Side-chain preferences of a minibinder against a VapC family toxin

A lone tryptophan sits in a loop at a binding site otherwise built largely from helices rich in alanine, leucine and valine. The site belongs to a VapC family toxin of a type II toxin-antitoxin system from Alphaproteobacteria, and the sequence used here may be one domain of it. All structures and binding effects described below are predicted by computation, not measured in the laboratory.

The target sequence is MRRASNAEGVPAPLVLLDTNVIVAALAEAHEHHRPSLALFAAEPPLNMAVAAHCYAEAFTTLTRRGLSVPFQWPPGEAWAALESVASVTRLVGLSPAQSFEAVRDFSASGQIGARIYDHMIGRAASACGAKILVTWNIGHFPRLGDGLEARTPIEVLAA

The starting minibinder, 77 residues long, is QRKYAIIFIKRVKVRKKNGKIKTANAQFKATFDAEDVVIDVVDVTVDDDDDDDDVEIVNPPKYTVTRKDGRVTLEDV

Here is the predicted structure of the unmutated complex.
Amino acid sequence: MRRASNAEGVPAPLVLLDTNVIVAALAEAHEHHRPSLALFAAEPPLNMAVAAHCYAEAFTTLTRRGLSVPFQWPPGEAWAALESVASVTRLVGLSPAQSFEAVRDFSASGQIGARIYDHMIGRAASACGAKILVTWNIGHFPRLGDGLEARTPIEVLAA
Amino acid sequence: QRKYAIIFIKRVKVRKKNGKIKTANAQFKATFDAEDVVIDVVDVTVDDDDDDDDVEIVNPPKYTVTRKDGRVTLEDV
């Protein structure tokens, strides 16, 4: 996978895609489908990364009954869609030690349940040097630090 | 020219040989190049597939890329 650069040879800033952006891009019925899919139409191309655990989270969402979008895709169809994202993005992730530390650190936040995956996505974005975490759930990421910002796909493409 | 190809799924209406309209999941491949998007059907799976004939997709997705004032959008045609 070739990394994107701007016209003057400066590397395009790395952006990391949240699970909800991936799911939206792959499901036409999703209310955010077109603006999420539009990330792949950017010119110059975005330098996009996806954390490894986000594929598992996306697979779970696509193959189970959804409240807003009636998923329940066959596993093979879910994987084919996810694989197409993987073929054009950089795979990143937390090491075993980083993943374990993420759980420990999250335990101090008072948050529960699936919010841990938001925490892990934020840590993965920081670890890979991303400048933007692309998400529809901006409010889930109030304290990213180190110049990392949460932005919607629409905001990313408006820049 | 850089190309990306993304597989996405739409629940479509299909017309069977006997004229009946059914719903189905269809896989579409969106191929992006520097200026536009081309969408091809990859596969169609009809919910009650009691017929082995090919089907016609009634409502395929049709998108165009709009690039205006530094913004990129996909618009439904």

The binder meets the target mainly through its β-strands, the first of which pairs with the backbone of target L26 and E28. Each trial makes one substitution in the parent sequence, meaning the best design so far, and is judged against it.

Trial 1 makes the substitution F8L in the binder's first strand, where the phenylalanine rests against target L26, E28, H33 and L37. Against the target, F8L is predicted to make a far worse binder. The leucine reaches only L26, and several contacts elsewhere disappear. Hydrophobicity alone seems insufficient here, probably because leucine cannot span the surface that the ring covers.

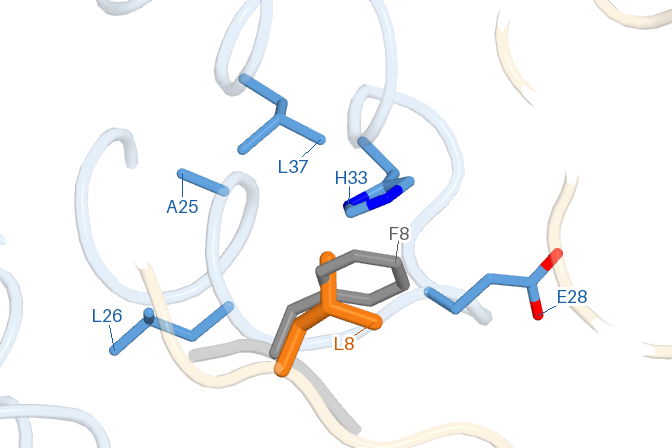
F8L beside target L26, E28, H33 and L37, with the old side chain in gray, the new one in orange and target residues in blue. These views use one predicted model apiece and draw its polar contacts as dashes; a bond that most other predictions lack is treated as absent in the text.

Trial 2 introduces L74K in the fifth strand. The leucine lies against target R34, L37 and A38 and makes a backbone hydrogen bond to R34. In simulations of the complex, the variant is predicted to bind far less favorably than the parent sequence. No reliable placement emerges, but a positive charge plausibly suits neither the nonpolar patch nor the neighboring arginine.

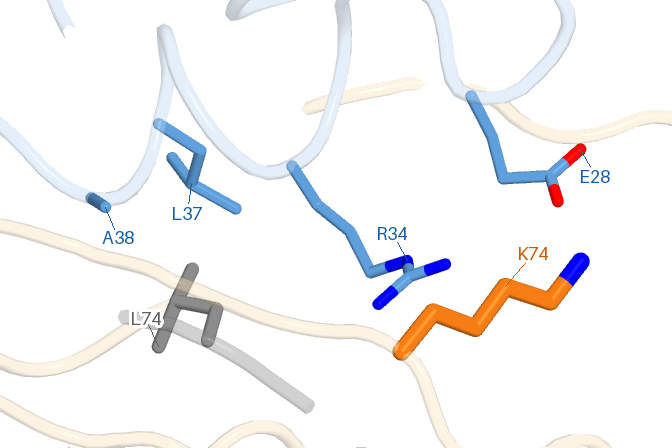
L74K, laid onto the earlier design's pose, near target R34, L37 and A38.

Trial 3 tests I9Q. This first-strand isoleucine touches target W73 and E77 while its backbone pairs with L26 and E28. The variant's predicted grip on the target is tighter than before. Glutamine preserves the pairing and the contact with W73, and adds hydrogen bonds to W73 and E77. Binder Q27 also gains contact with E77, including a hydrogen bond to its backbone. An amide likely serves these polar groups better than a hydrocarbon can, and I9Q joins the parent sequence.

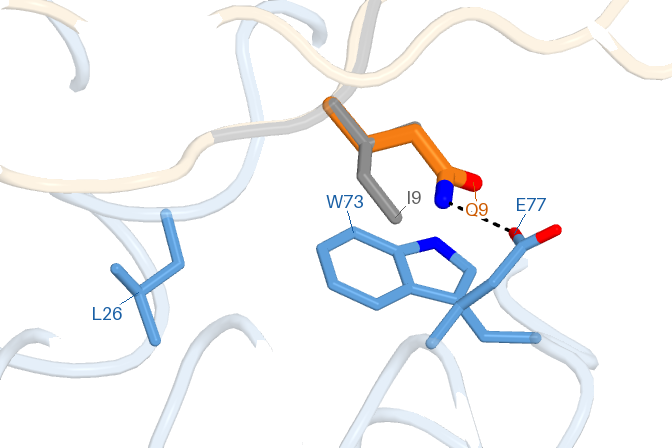
I9Q with target L26, W73 and E77.

Trial 4 places Q1V at the binder's N-terminus, where the glutamine has no lasting contact with the target. Engagement with the target likely remains steady, according to the prediction. Valine finds no lasting partner either, and the parent sequence keeps Q1.

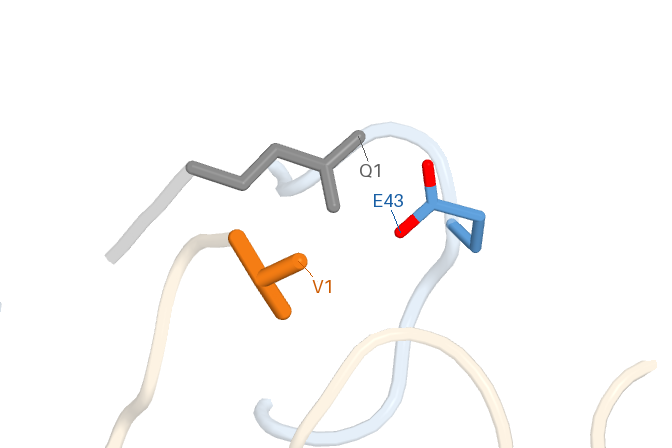
Q1V near target E43.

Trial 5 lengthens a fifth-strand acid with D76E. The aspartate lies against target R34. The substitution leaves predicted binding essentially unchanged and is not adopted. Glutamate only grazes R34, which suggests that this contact contributes little.

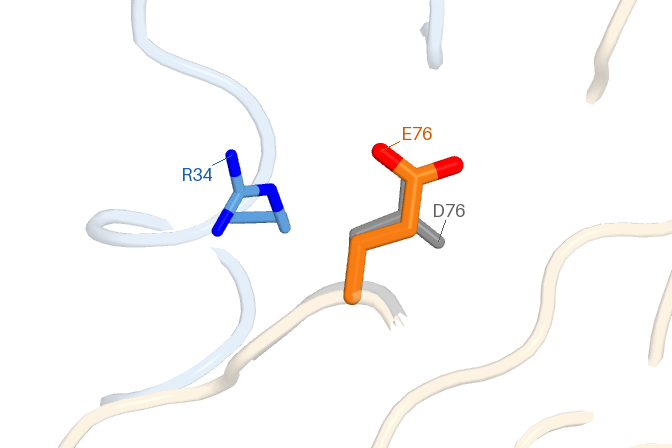
D76E beside target R34.

Trial 6 makes R67L in the fourth strand, where the arginine donates a hydrogen bond to the backbone of target A41. The variant is predicted to bind less favorably than the parent sequence. Leucine cannot supply that bond and has no stable target contact, and binder L74 loses its backbone bond to R34. New contacts, from binder R71 to target I154 and L157 and a salt bridge from binder D76 to R34, apparently fail to compensate.

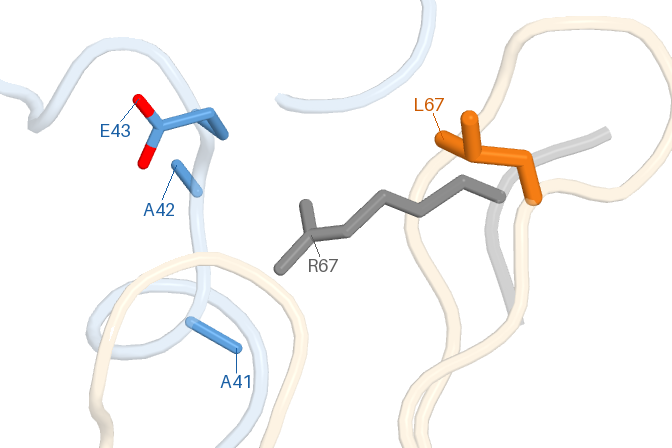
R67L near target A41, A42 and E43.

Trial 7 introduces F8D, replacing the binder ring that covers target L26, E28, H33 and L37. The computed grip is far looser than before. The variant cannot be positioned with confidence. A short carboxylate would probably leave the leucines uncovered while bringing negative charge close to E28.

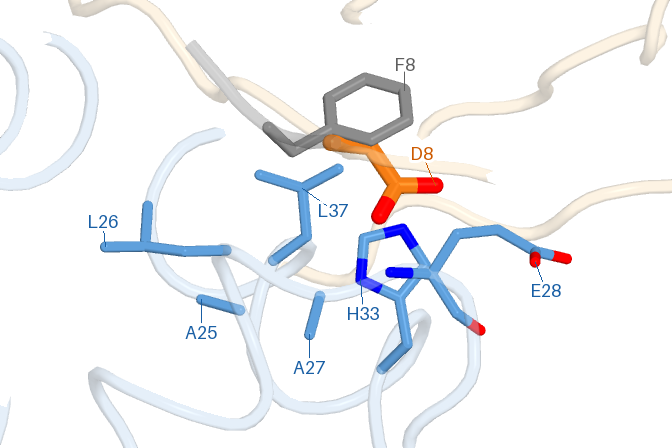
F8D, laid onto the earlier design's pose, among target L26, E28, H33 and L37.

Trial 8 tests I6Y in the first strand, where isoleucine nestles among target L37, F40 and V85. Engagement is predicted to fade sharply. The resulting pose is uncertain, so any explanation is tentative, but a pocket that fits isoleucine may have no room for a rigid ring and its hydroxyl.

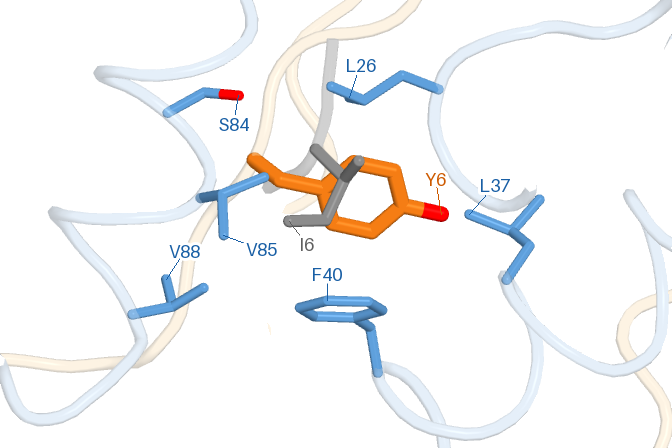
I6Y with target L37, F40 and V85.

Trial 9 makes A5F at a first-strand alanine that only brushes target S84, S87 and V88. This substitution is expected to make a far worse binder. The ring settles against S84, binder T45 loses its hydrogen bond to E77, and binder Y4 and D76 gain polar contacts. These changes do not clearly explain so large a loss, although added bulk may disturb how the strand sits.

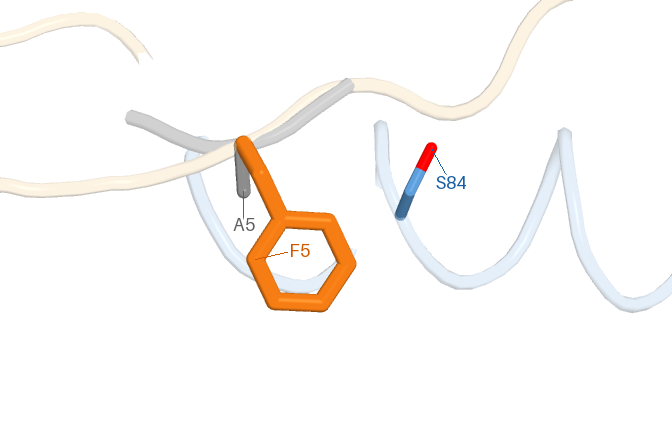
A5F beside target S84.

Trial 10 exchanges isomers with I6L, at the binder position enclosed by target L37, F40 and V85. In simulation, the variant is predicted to bind less favorably than the parent sequence. Leucine retains those neighbors and also reaches L26 and S84, while binder Y63 loses its packing against H33. Taken with I6Y, this suggests that shape matters more than breadth of contact, and isoleucine's β-branching may also favor the strand.

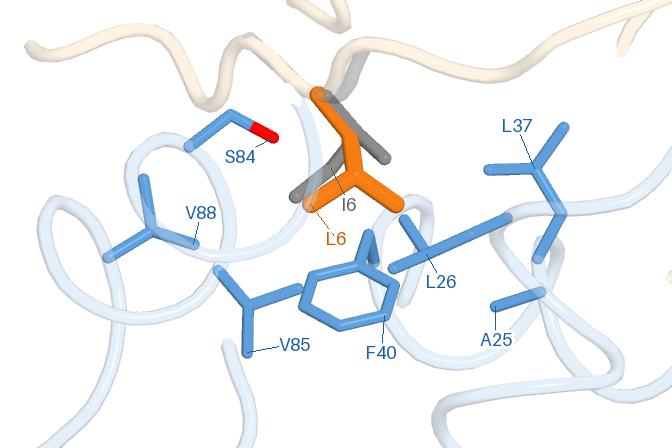
I6L among target L26, L37, F40, S84 and V85.

Trial 11 introduces T45R in the third strand, where threonine forms a hydrogen bond with target E77. The predicted grip is tighter than before. Arginine makes a salt bridge with E77 and lies against P74. Its charge likely complements the glutamate, and may also offset the repulsion between E77 and nearby binder D43. T45R is carried forward alongside I9Q.

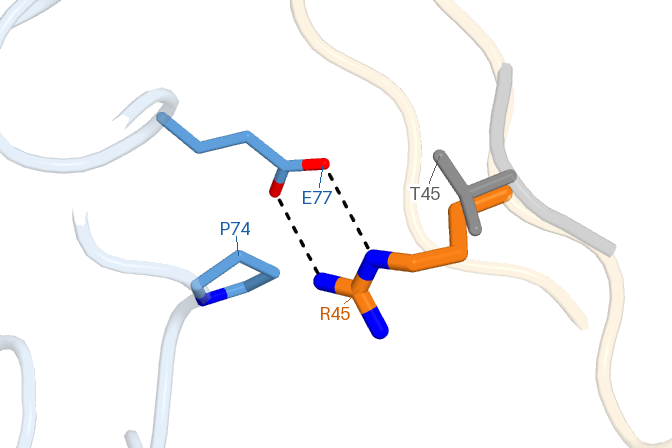
T45R with target P74 and E77.

Trial 12 tests F8Q, putting an amide where the binder's phenylalanine meets target L26, E28, H33 and L37. Modelled engagement likely fades by a wide margin. No dependable pose is obtained. Because glutamine is neutral, the problem at this position appears to go beyond charge to the loss of the ring itself.

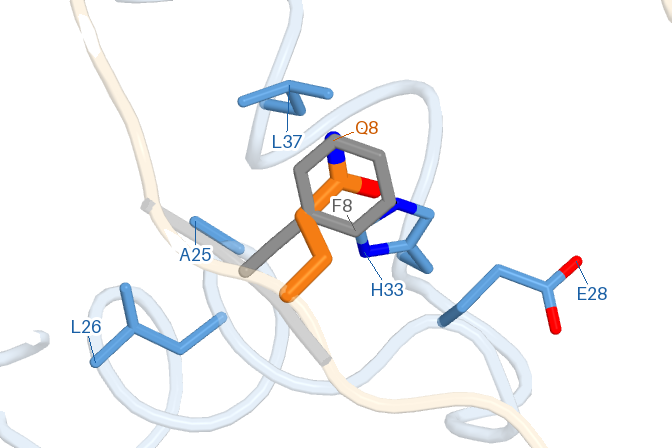
F8Q near target L26, E28, H33 and L37.

Trial 13 makes F8T, placing a small β-branched residue at the same position over target L26, E28, H33 and L37. The prediction is for a far worse binder. Threonine still touches L26, H33 and L37 but misses E28, and binder L74 loses its backbone bond to R34. Every replacement tried here is consistent with a need for a broad, flat side chain.

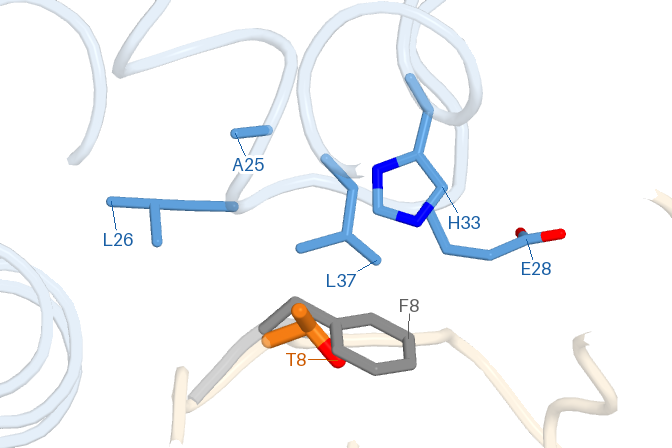
F8T with target L26, E28, H33 and L37.

Trial 14 introduces L74T, shortening the binder residue that sits on target R34, L37 and A38. The variant is expected to bind far less favorably than the parent sequence. Threonine holds no persistent target contact, and binder Y63, V65 and V72 lose their packing against H33, A41 and L157, respectively. Together with L74K, this implies that leucine's nonpolar bulk helps seat the fourth and fifth strands.

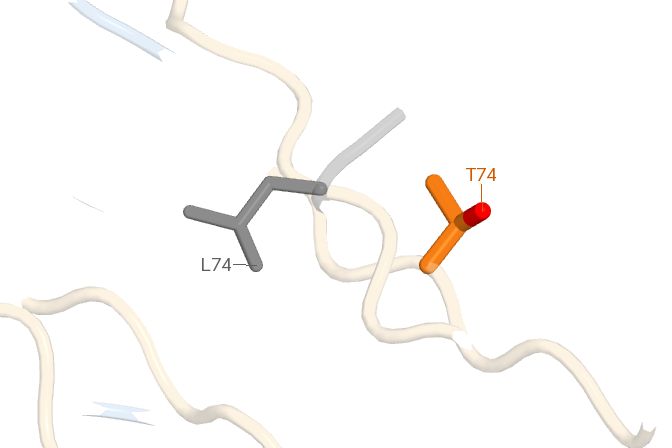
L74T, with the old binder laid onto the new pose and no target residue close enough to be drawn.

Trial 15 tests R2Y near the binder's N-terminus, where the arginine lies against the target's own R2, pairing like charges. The computed grip is no tighter or looser than before. Tyrosine removes that pairing and touches target R2 and P45, yet these flexible-looking loop contacts seem to count for little. The parent sequence stands.

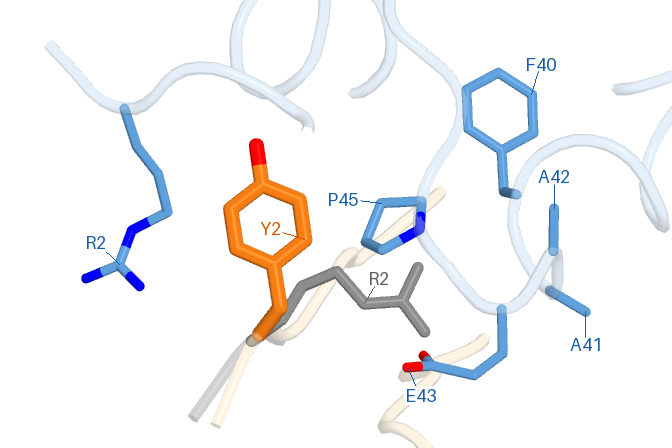
Binder R2Y near target R2 and P45.

Trial 16 trims the fifth strand with V72A. The valine touches target A41 and L157. Predicted engagement likely holds steady. Alanine merely skims A38, A41, A42 and L157, so the valine's packing appears dispensable, but with no gain the substitution is not kept.

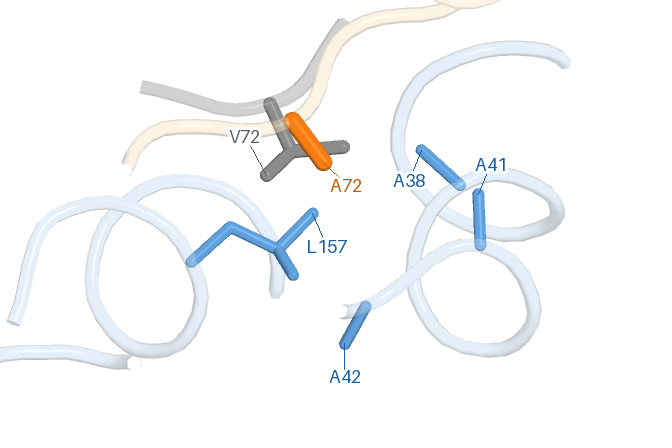
V72A near target A38, A41, A42 and L157.

Trial 17 makes K10H in the first strand, where lysine rests against target E28. The substitution is predicted to make a far worse binder. Histidine also rests against E28, so the contacts do not explain the result. Losing a positive charge near the glutamate is one possible cause.

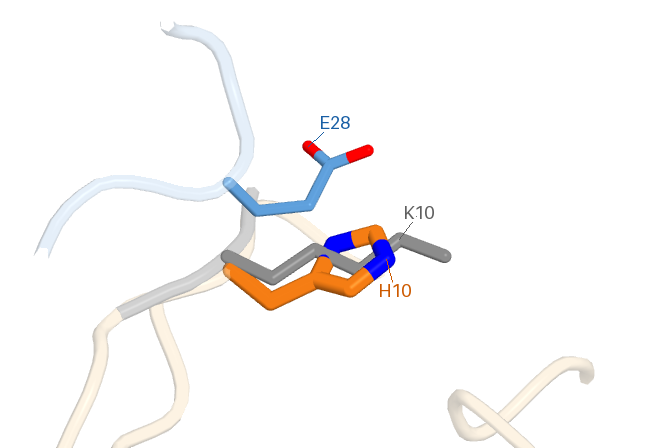
K10H beside target E28.

Trial 18 introduces A34D in a binder loop, where alanine makes only glancing contact with target E43. The variant is predicted to bind about as favorably as the parent sequence, which is retained. Aspartate stays equally marginal, presumably too loosely engaged with E43 for repulsion to matter.

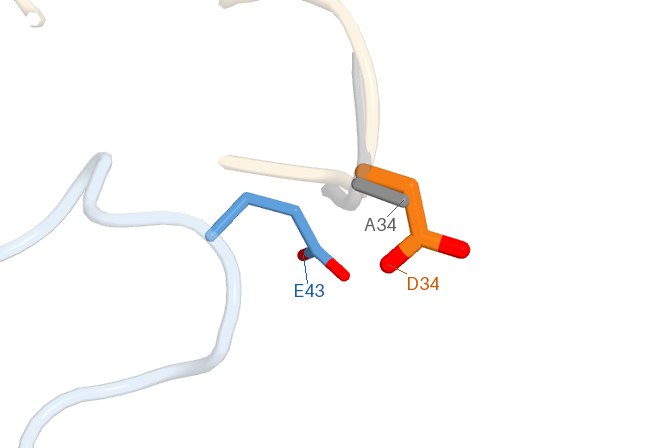
A34D near target E43.

Trial 19 removes a charge with D76N, at a binder aspartate that by now only grazes target R34. The expected grip is much the same as before, and the substitution is not adopted. Asparagine lies against R34. As with D76E, the exact chemistry of this contact seems unimportant.

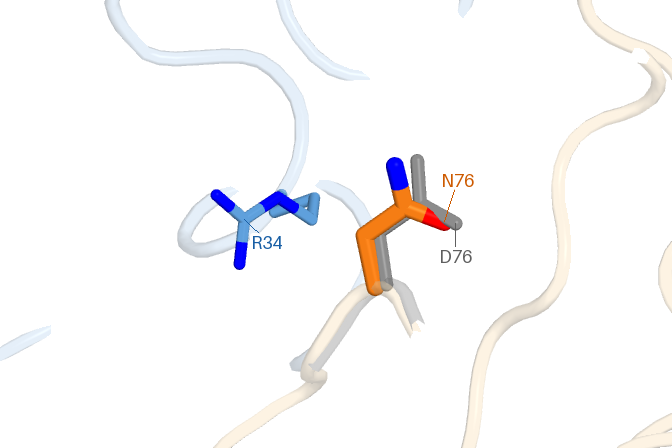
D76N beside target R34.

The best design overall carries I9Q and T45R. It is predicted to bind better than the starting minibinder, and its interface is modelled with confidence.

Its sequence is QRKYAIIFQKRVKVRKKNGKIKTANAQFKATFDAEDVVIDVVDVRVDDDDDDDDVEIVNPPKYTVTRKDGRVTLEDV

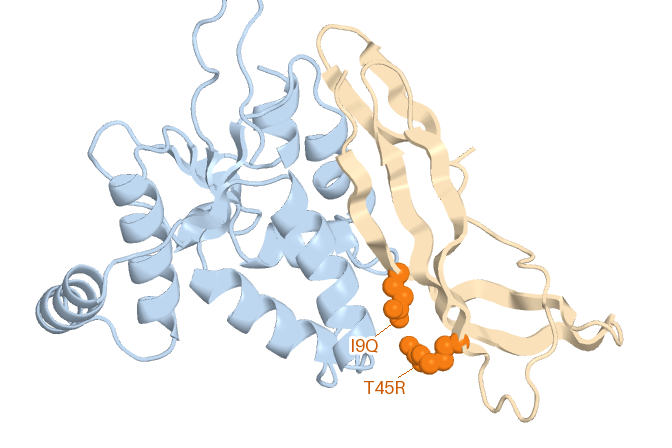
The final complex, with the target in pale blue, the binder in pale orange and the side chains that differ from the start as orange spheres.

The predictions favor a binder that covers the nonpolar surface around target L37 with closely fitted side chains: phenylalanine at binder position 8, isoleucine at 6 and leucine at 74. Binder Y4, F32 and Y63 extend this cover, though they remain untested. Around target W73 and E77, the preference shifts to polar partners, with glutamine at binder position 9 and arginine at 45. The predictions also favor keeping binder K10 beside target E28 and binder R67 bonded to the backbone of target A41, while binder positions 1, 2, 34, 72 and 76 tolerate the changes tried. They argue against smaller or polar residues at 8, polar or charged residues at 74, a ring or even leucine at 6, and a bulky ring in place of the alanine at 5.